Student: The target is a DDE-type integrase/transposase/recombinase from Bacillota, with this sequence: MYPRKLARNRTVTDSNQLFETDIKYGFIAGEERFFFILSCIDVYDRSIVAFHIGLSCEAKDVASTLQSALMKRQLFEALEKPVIRSDNGPQFVSHAFQQACTSFGVEHERIPQKRRI

The starting design is a 92-residue minibinder: SLYKRRLEAFKDNGLQNAKNYSKKDIKVLILGFIQFMEEEEDEDEDEEENRQFREALREIVKNAKSKEEAREKALELIEDTVKKKKAKKAAQ

This is the structural model for those sequences.
Amino acid sequence: MYPRKLARNRTVTDSNQLFETDIKYGFIAGEERFFFILSCIDVYDRSIVAFHIGLSCEAKDVASTLQSALMKRQLFEALEKPVIRSDNGPQFVSHAFQQACTSFGVEHERIPQKRRI
Amino acid sequence: SLYKRRLEAFKDNGLQNAKNYSKKDIKVLILGFIQFMEEEEDEDEDEEENRQFREALREIVKNAKSKEEAREKALELIEDTVKKKKAKKAAQ
Repeated sequence: MYPRKLARNRTVTDSNQLFETDIKYGFIAGEERFFFILSCIDVYDRSIVAFHIGLSCEAKDVASTLQSALMKRQLFEALEKPVIRSDNGPQFVSHAFQQACTSFGVEHERIPQKRRI
Repeated sequence: SLYKRRLEAFKDNGLQNAKNYSKKDIKVLILGFIQFMEEEEDEDEDEEENRQFREALREIVKNAKSKEEAREKALELIEDTVKKKKAKKAAQ
């Protein structure tokens, strides 16, 4: 009934090895508008390496946020780059995002489904 | 603290990136951040100070006469709040 998480067994021993990304949606009732929050967090040191809040969140926004994380941590030219972990949300399965990961030289790991509760 | 890191992230990656937003869209962006901070787990023990920050941010949105004023005052408030949190932690 519930699919098992398909995730690689990863031992994280230092910063800049694994970044986890997710997108949260919010609705502002008085304004009748949605807003979107994308966080990119270093799993080891728990810092927010990149953040996007906006009135939309498309694959290009996610790619730009990932680029910002790599630049902030000075990883764009690094020989060993972090793995980027996400769920299967539409932004993360898009061709545009996959091409960005390939262009940046980062491995993209998708985890089946995030549970809300 | 995660609270402080979220303030810095909103300043650096939300408000800085919103230069082309309309006044209404800046309002929605700021209100969205306030709602997010109210809904997220808060490990910071100074809940009254955090509530006052959110109220001050709501007043900026309410009273600003332009999108530039709203954005600039919000940035200033966030920087002041981060500075106070750093100073308070260093004193402990």

What does the site look like?

Tutor: All structures and binding effects here are predicted by computation; none is measured. The site is mostly strands, with adjoining loops. Binder helix 1 lies against target S47, I48, F51 and I53. Helix 2 covers the target's hydrophobic I28, I37, I53 and L55, and forms salt bridges with target K24, E31 and R33.

Student: The first step combines N13Q and L75Q in the binder. What happens?

Tutor: N13, in helix 1, rests against target F51, while L75, in helix 4, has no stable contact with the target. The double mutant is expected to be a stronger binder and becomes the parent sequence, on which further mutations are made and judged. Q13 touches target A50 as well as F51 and hydrogen bonds to the F51 backbone. Glutamine's longer reach is a plausible cause, but the two mutations are not tested separately.

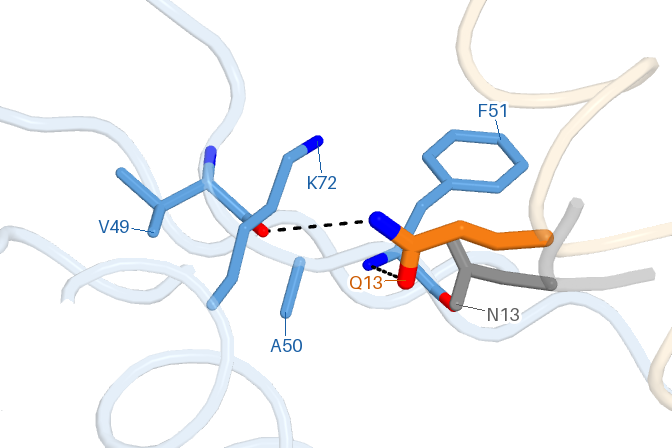
N13Q is shown with target V49, A50, F51 and K72, with the old side chain gray, the new one orange and target residues blue. Here and below, any dashes link polar atoms that lie close in one sampled model; the text follows the consensus of the predictions, so the two can differ.

Student: What about A9L, a turn away on that helix?

Tutor: A9 also sits against target F51. With leucine, the design is expected to bind about equally well, so alanine stays. L9 reaches target I48, but binder R5 and Q13 lose their hydrogen bonds to the target backbone. The added hydrophobic contact seems to bring no net benefit.

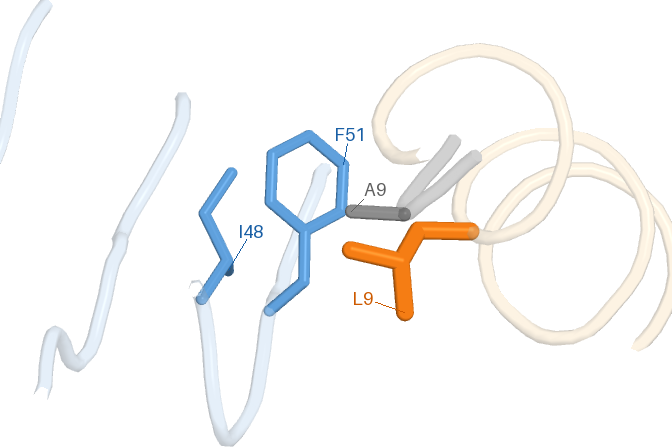
A9L is shown beside target I48 and F51.

Student: In helix 2, what does D25K do?

Tutor: D25 forms a salt bridge with target R33 and leans on target L55. The mutant is expected to be a weaker binder and is dropped. K25 holds neither contact, probably because a positive side chain cannot pair with arginine as a carboxylate does.

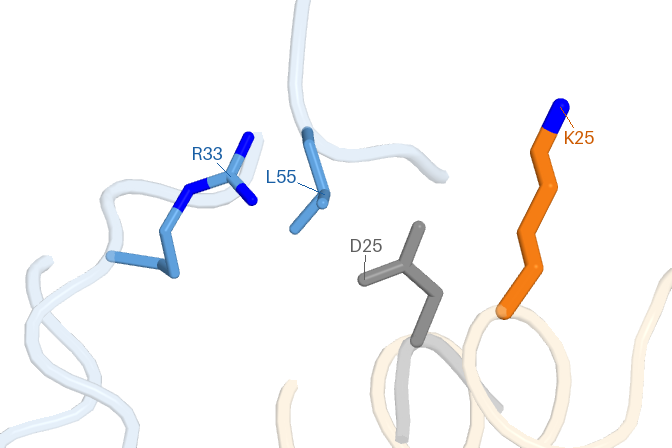
D25K appears with target R33 and L55.

Student: And K27H together with V28W?

Tutor: Both are in helix 2. K27 makes a salt bridge with target E31, and V28 nestles among target E31, R33 and L55. This pair is expected to give a much weaker binder and is not kept. H27 loses hold of the target, and although W28 extends to target I28, binder L31 loses contact with E31. The missing salt bridge and the bulky ring could each contribute.

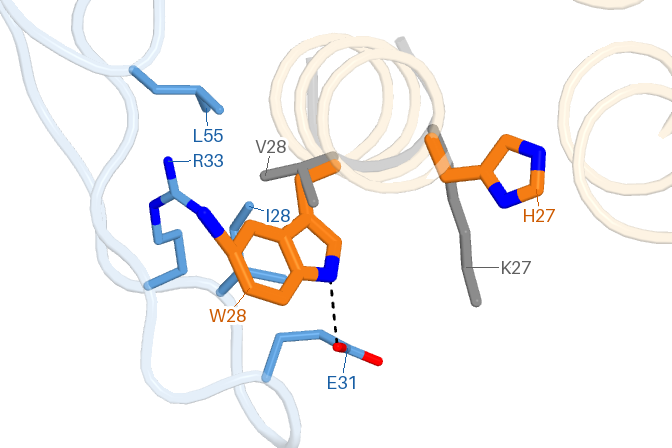
V28W and K27H are drawn with target I28, E31, R33 and L55.

Student: What if only that valine changes, as V28Y?

Tutor: Replacing V28, in its place against target E31, R33 and L55, is expected to make a weaker binder, so valine remains. Like tryptophan, tyrosine adds target I28 while binder L31 loses target E31. A large aromatic ring may disturb the neighboring packing even as it touches more of the target.

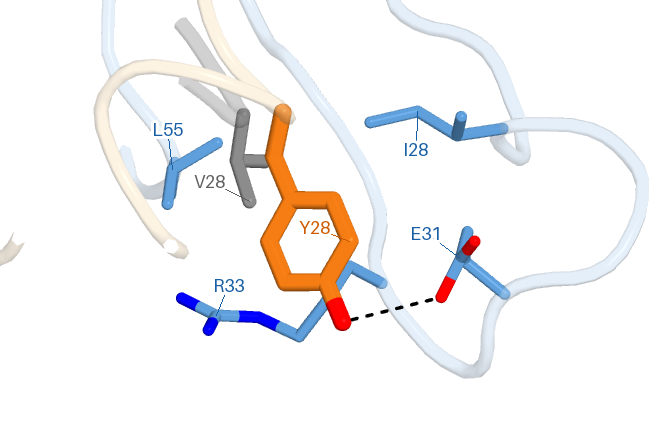
V28Y is shown among target I28, E31, R33 and L55.

Student: Back in helix 1, how does R6F fare?

Tutor: R6 lies near target K24, another positive charge. The mutant is expected to be neither a stronger nor a weaker binder, and the parent sequence stands. F6 removes that pairing and meets target F51, while contacts shift elsewhere: binder L29 gains target L55, for example, and binder Q35 loses target F35. Gains and losses may cancel.

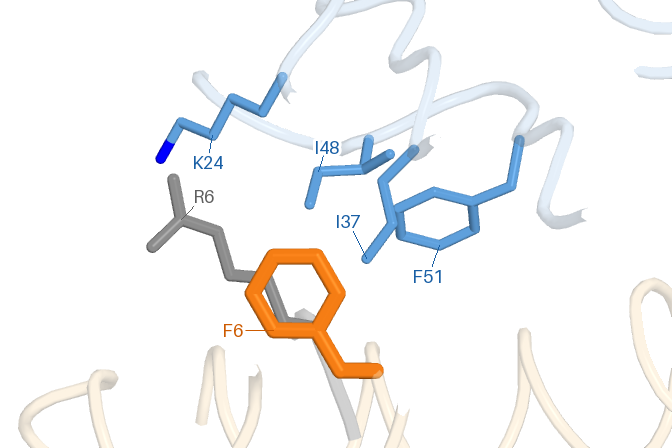
R6F appears with target K24, I37, I48 and F51.

Student: What happens next door with R5Q?

Tutor: In the parent sequence, R5 hydrogen bonds to the backbone of target R46. A stronger binder is expected from this step, and R5Q is carried forward. Q5 bonds to the backbones of both R46 and I48 and lies against S47 and I48, although binder Q13 loses its bond to target F51. An amide can both donate and accept hydrogen bonds, which likely suits this target loop's backbone.

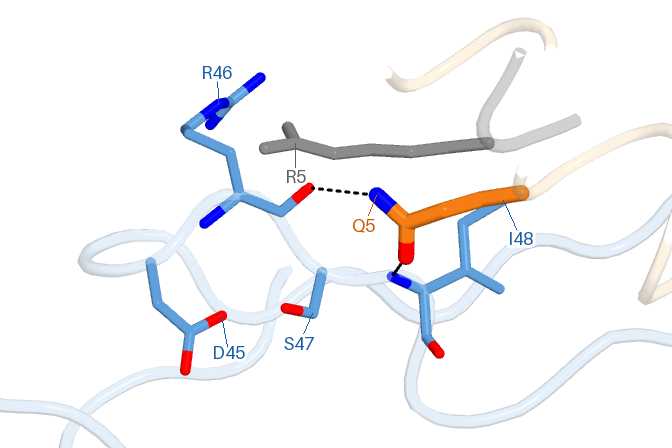
R5Q is shown alongside target D45, R46, S47 and I48.

Student: With Q5 in place, what does A9V do?

Tutor: A9 still touches target F51. Predicted binding is essentially unchanged, and the mutation is left out. Valine adds target I48, as leucine does, suggesting again that extra hydrophobic contact here is worth little.

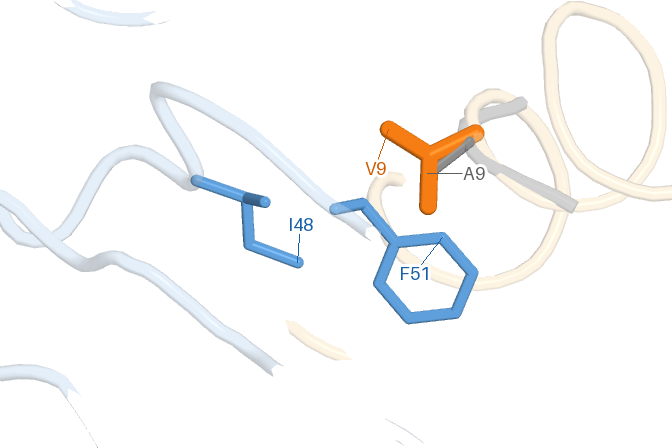
A9V is drawn next to target I48 and F51.

Student: And A87K?

Tutor: A87, in helix 4, makes no lasting contact with the target. The mutant is expected to be a comparable binder, so the parent sequence is retained. K87 makes none either, and its charge is probably too distant to matter.

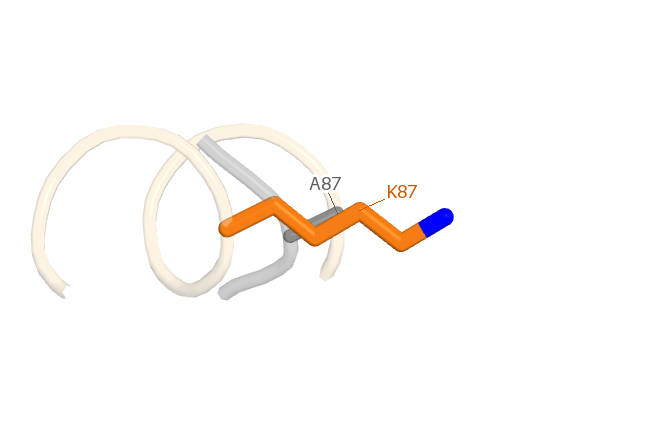
A87K is shown with no target residue near enough to draw.

Student: How does D25M turn out?

Tutor: D25 pairs with target R33 and touches target L55. With methionine the design is expected to be a weaker binder, and aspartate stays. M25 preserves the L55 contact but cannot form the salt bridge, which points to charge pairing as the valuable part of aspartate's role.

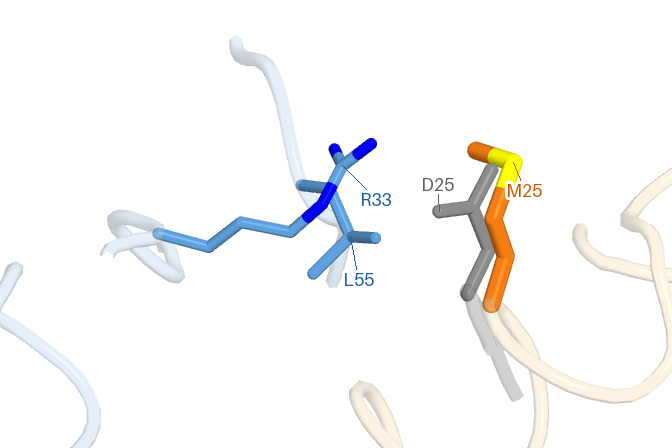
D25M is pictured with target R33 and L55.

Student: What about Q5Y?

Tutor: Q5 lies along target S47 and I48, bonding to the R46 and I48 backbones. The tyrosine version is expected to be a much weaker binder and is discarded. Y5 still touches I48, but its hydrogen bonds go to target K72 and the V49 backbone. In helix 2, binder K27 loses its salt bridge, L31 loses target I28, and Q35 loses target F35. Accommodating the ring may shift the whole binder.

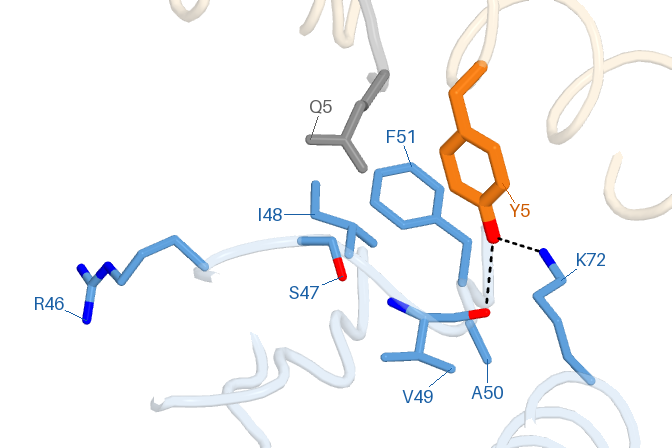
Q5Y is shown with target R46 through F51 and K72.

Student: What does D25P do?

Tutor: It replaces the helix 2 aspartate that contacts target R33 and L55. A far weaker binder is expected, so the parent sequence is unchanged. The prediction gives no reliable placement from which to read new contacts. Proline cannot make the salt bridge and, lacking a backbone amide hydrogen, may also disturb the helix.

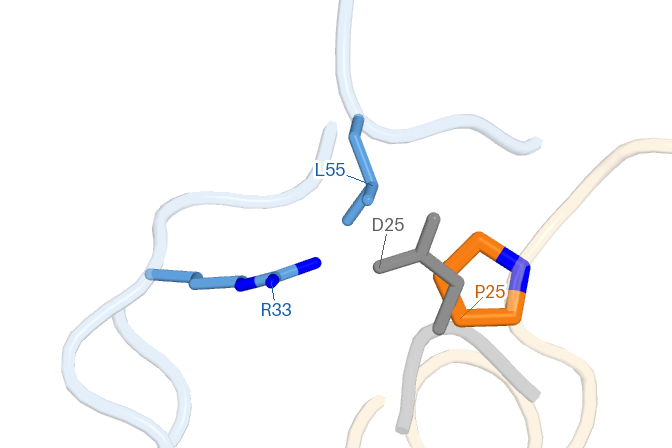
D25P is drawn with target R33 and L55.

Student: Suppose Q5R and G14Y come together in helix 1.

Tutor: Q5 bonds to the backbones of target R46 and I48, while G14 only grazes target I53. The combination is expected to be a much weaker binder and is set aside. R5 keeps just the R46 bond, and Y14 finds no stable partner on the target. Undoing R5Q probably explains part of the loss. Its size suggests that G14Y also hurts, though the contacts do not show how.

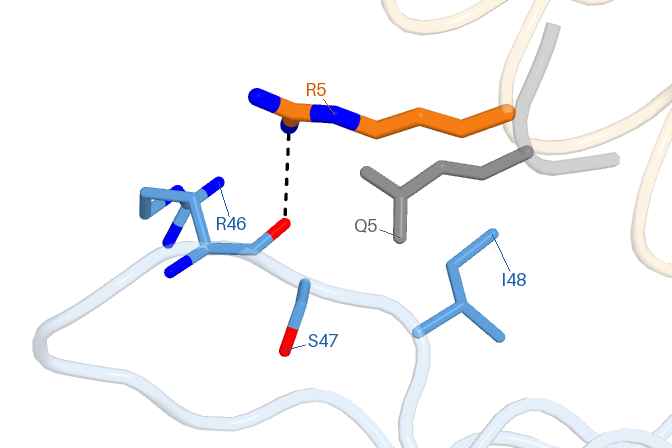
Q5R appears beside target R46, S47 and I48.

Student: How about F33L?

Tutor: Binder F33, in helix 2, presses against target I53. Although leucine is also hydrophobic, this mutant is expected to be a far weaker binder, and phenylalanine is kept. L33 has no steady hold on the target, and binder Q35 loses target F35. The ring's reach seems necessary to span the gap.

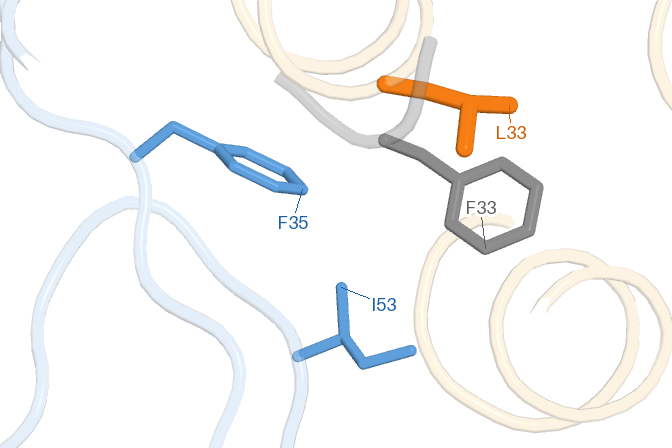
F33L is shown with target F35 and I53.

Student: What happens with K24S in the binder?

Tutor: This helix 2 lysine puts its positive charge near target R33. The serine variant is expected to be a stronger binder and becomes the parent sequence. S24 hydrogen bonds to R33, so the gain likely comes from exchanging a repulsion for an attraction.

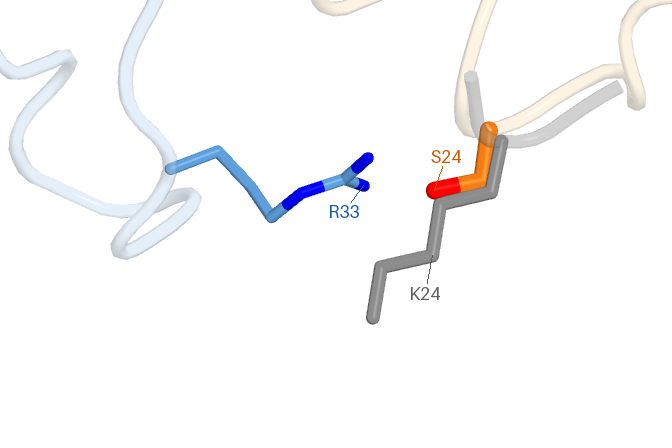
K24S is pictured beside target R33.

Student: And D25T combined with V28E?

Tutor: Binder D25 supplies the salt bridge to target R33 and touches target L55, and V28 rests on both. Together the mutations are expected to make a much weaker binder, so neither is adopted. E28 takes over the salt bridge but sits near the negative target E31. T25 only brushes L55, and binder S24 loses its bond to R33. Binder Q13 regains its bond to target F51, evidently without compensating. The acid's location seems to matter, though this step cannot divide the blame.

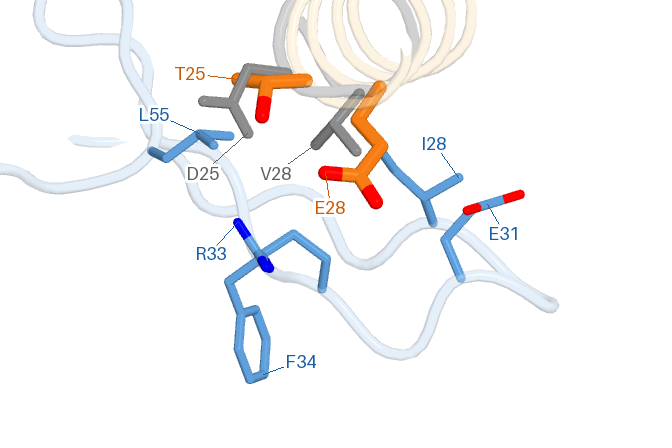
V28E and D25T are shown with target I28, E31, R33, F34 and L55.

Student: What does I34V do?

Tutor: Binder I34 is in helix 2 but has no persistent target contact. The mutant is expected to be about as strong a binder as the parent sequence, which stays. V34 also makes no stable contact, so trimming a methyl group probably leaves the interface alone.

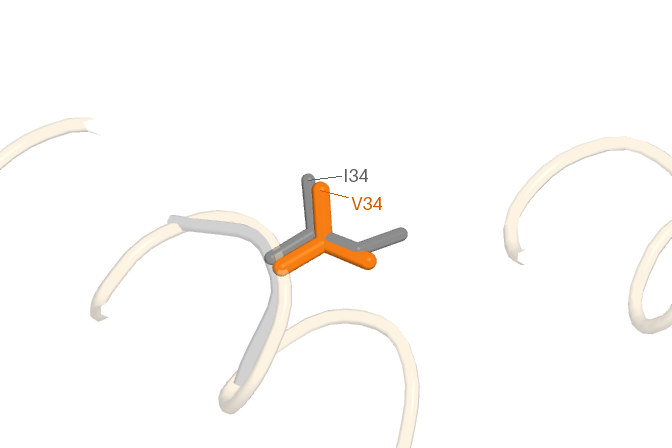
I34V is shown without target residues, as none lies close enough.

Student: Which design comes out best overall?

Tutor: The one carrying R5Q, N13Q, K24S and L75Q: SLYKQRLEAFKDQGLQNAKNYSKSDIKVLILGFIQFMEEEEDEDEDEEENRQFREALREIVKNAKSKEEAREKAQELIEDTVKKKKAKKAAQ

It is expected to be a much stronger binder than the starting design, and its interface is predicted with confidence.

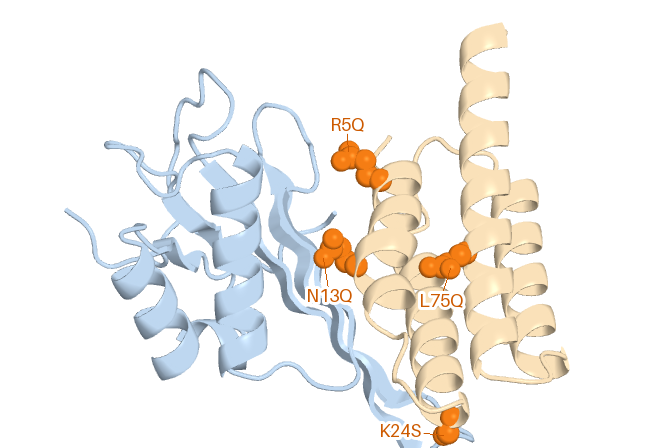
The whole final complex is shown with the target pale blue, the binder pale orange and side chains that differ from the start as orange spheres.

Student: So what does this target want from a binder?

Tutor: In helix 1, the predictions favor glutamine at position 5, bonding to the backbone of target R46 and I48, over arginine or tyrosine. Alanine suffices at 9. Glutamine at 13 fits against target F51, though its benefit cannot be separated from L75Q.

In helix 2, they favor serine at 24 and aspartate at 25, a small polar group and an acid that both engage target R33. Compact valine suits 28, and phenylalanine at 33 reaches target I53. Lysine at 27, paired with target E31, looks worth keeping, though it changes only in a double mutant.

They argue against positive charge near target R33, removing or relocating the acid at binder position 25, large rings at 28, and shrinking 33 to leucine. Extra hydrophobic contact at 6 or 9 brings no clear predicted gain. What the predictions reward is a side chain whose size, charge and hydrogen bonding match the patch it faces.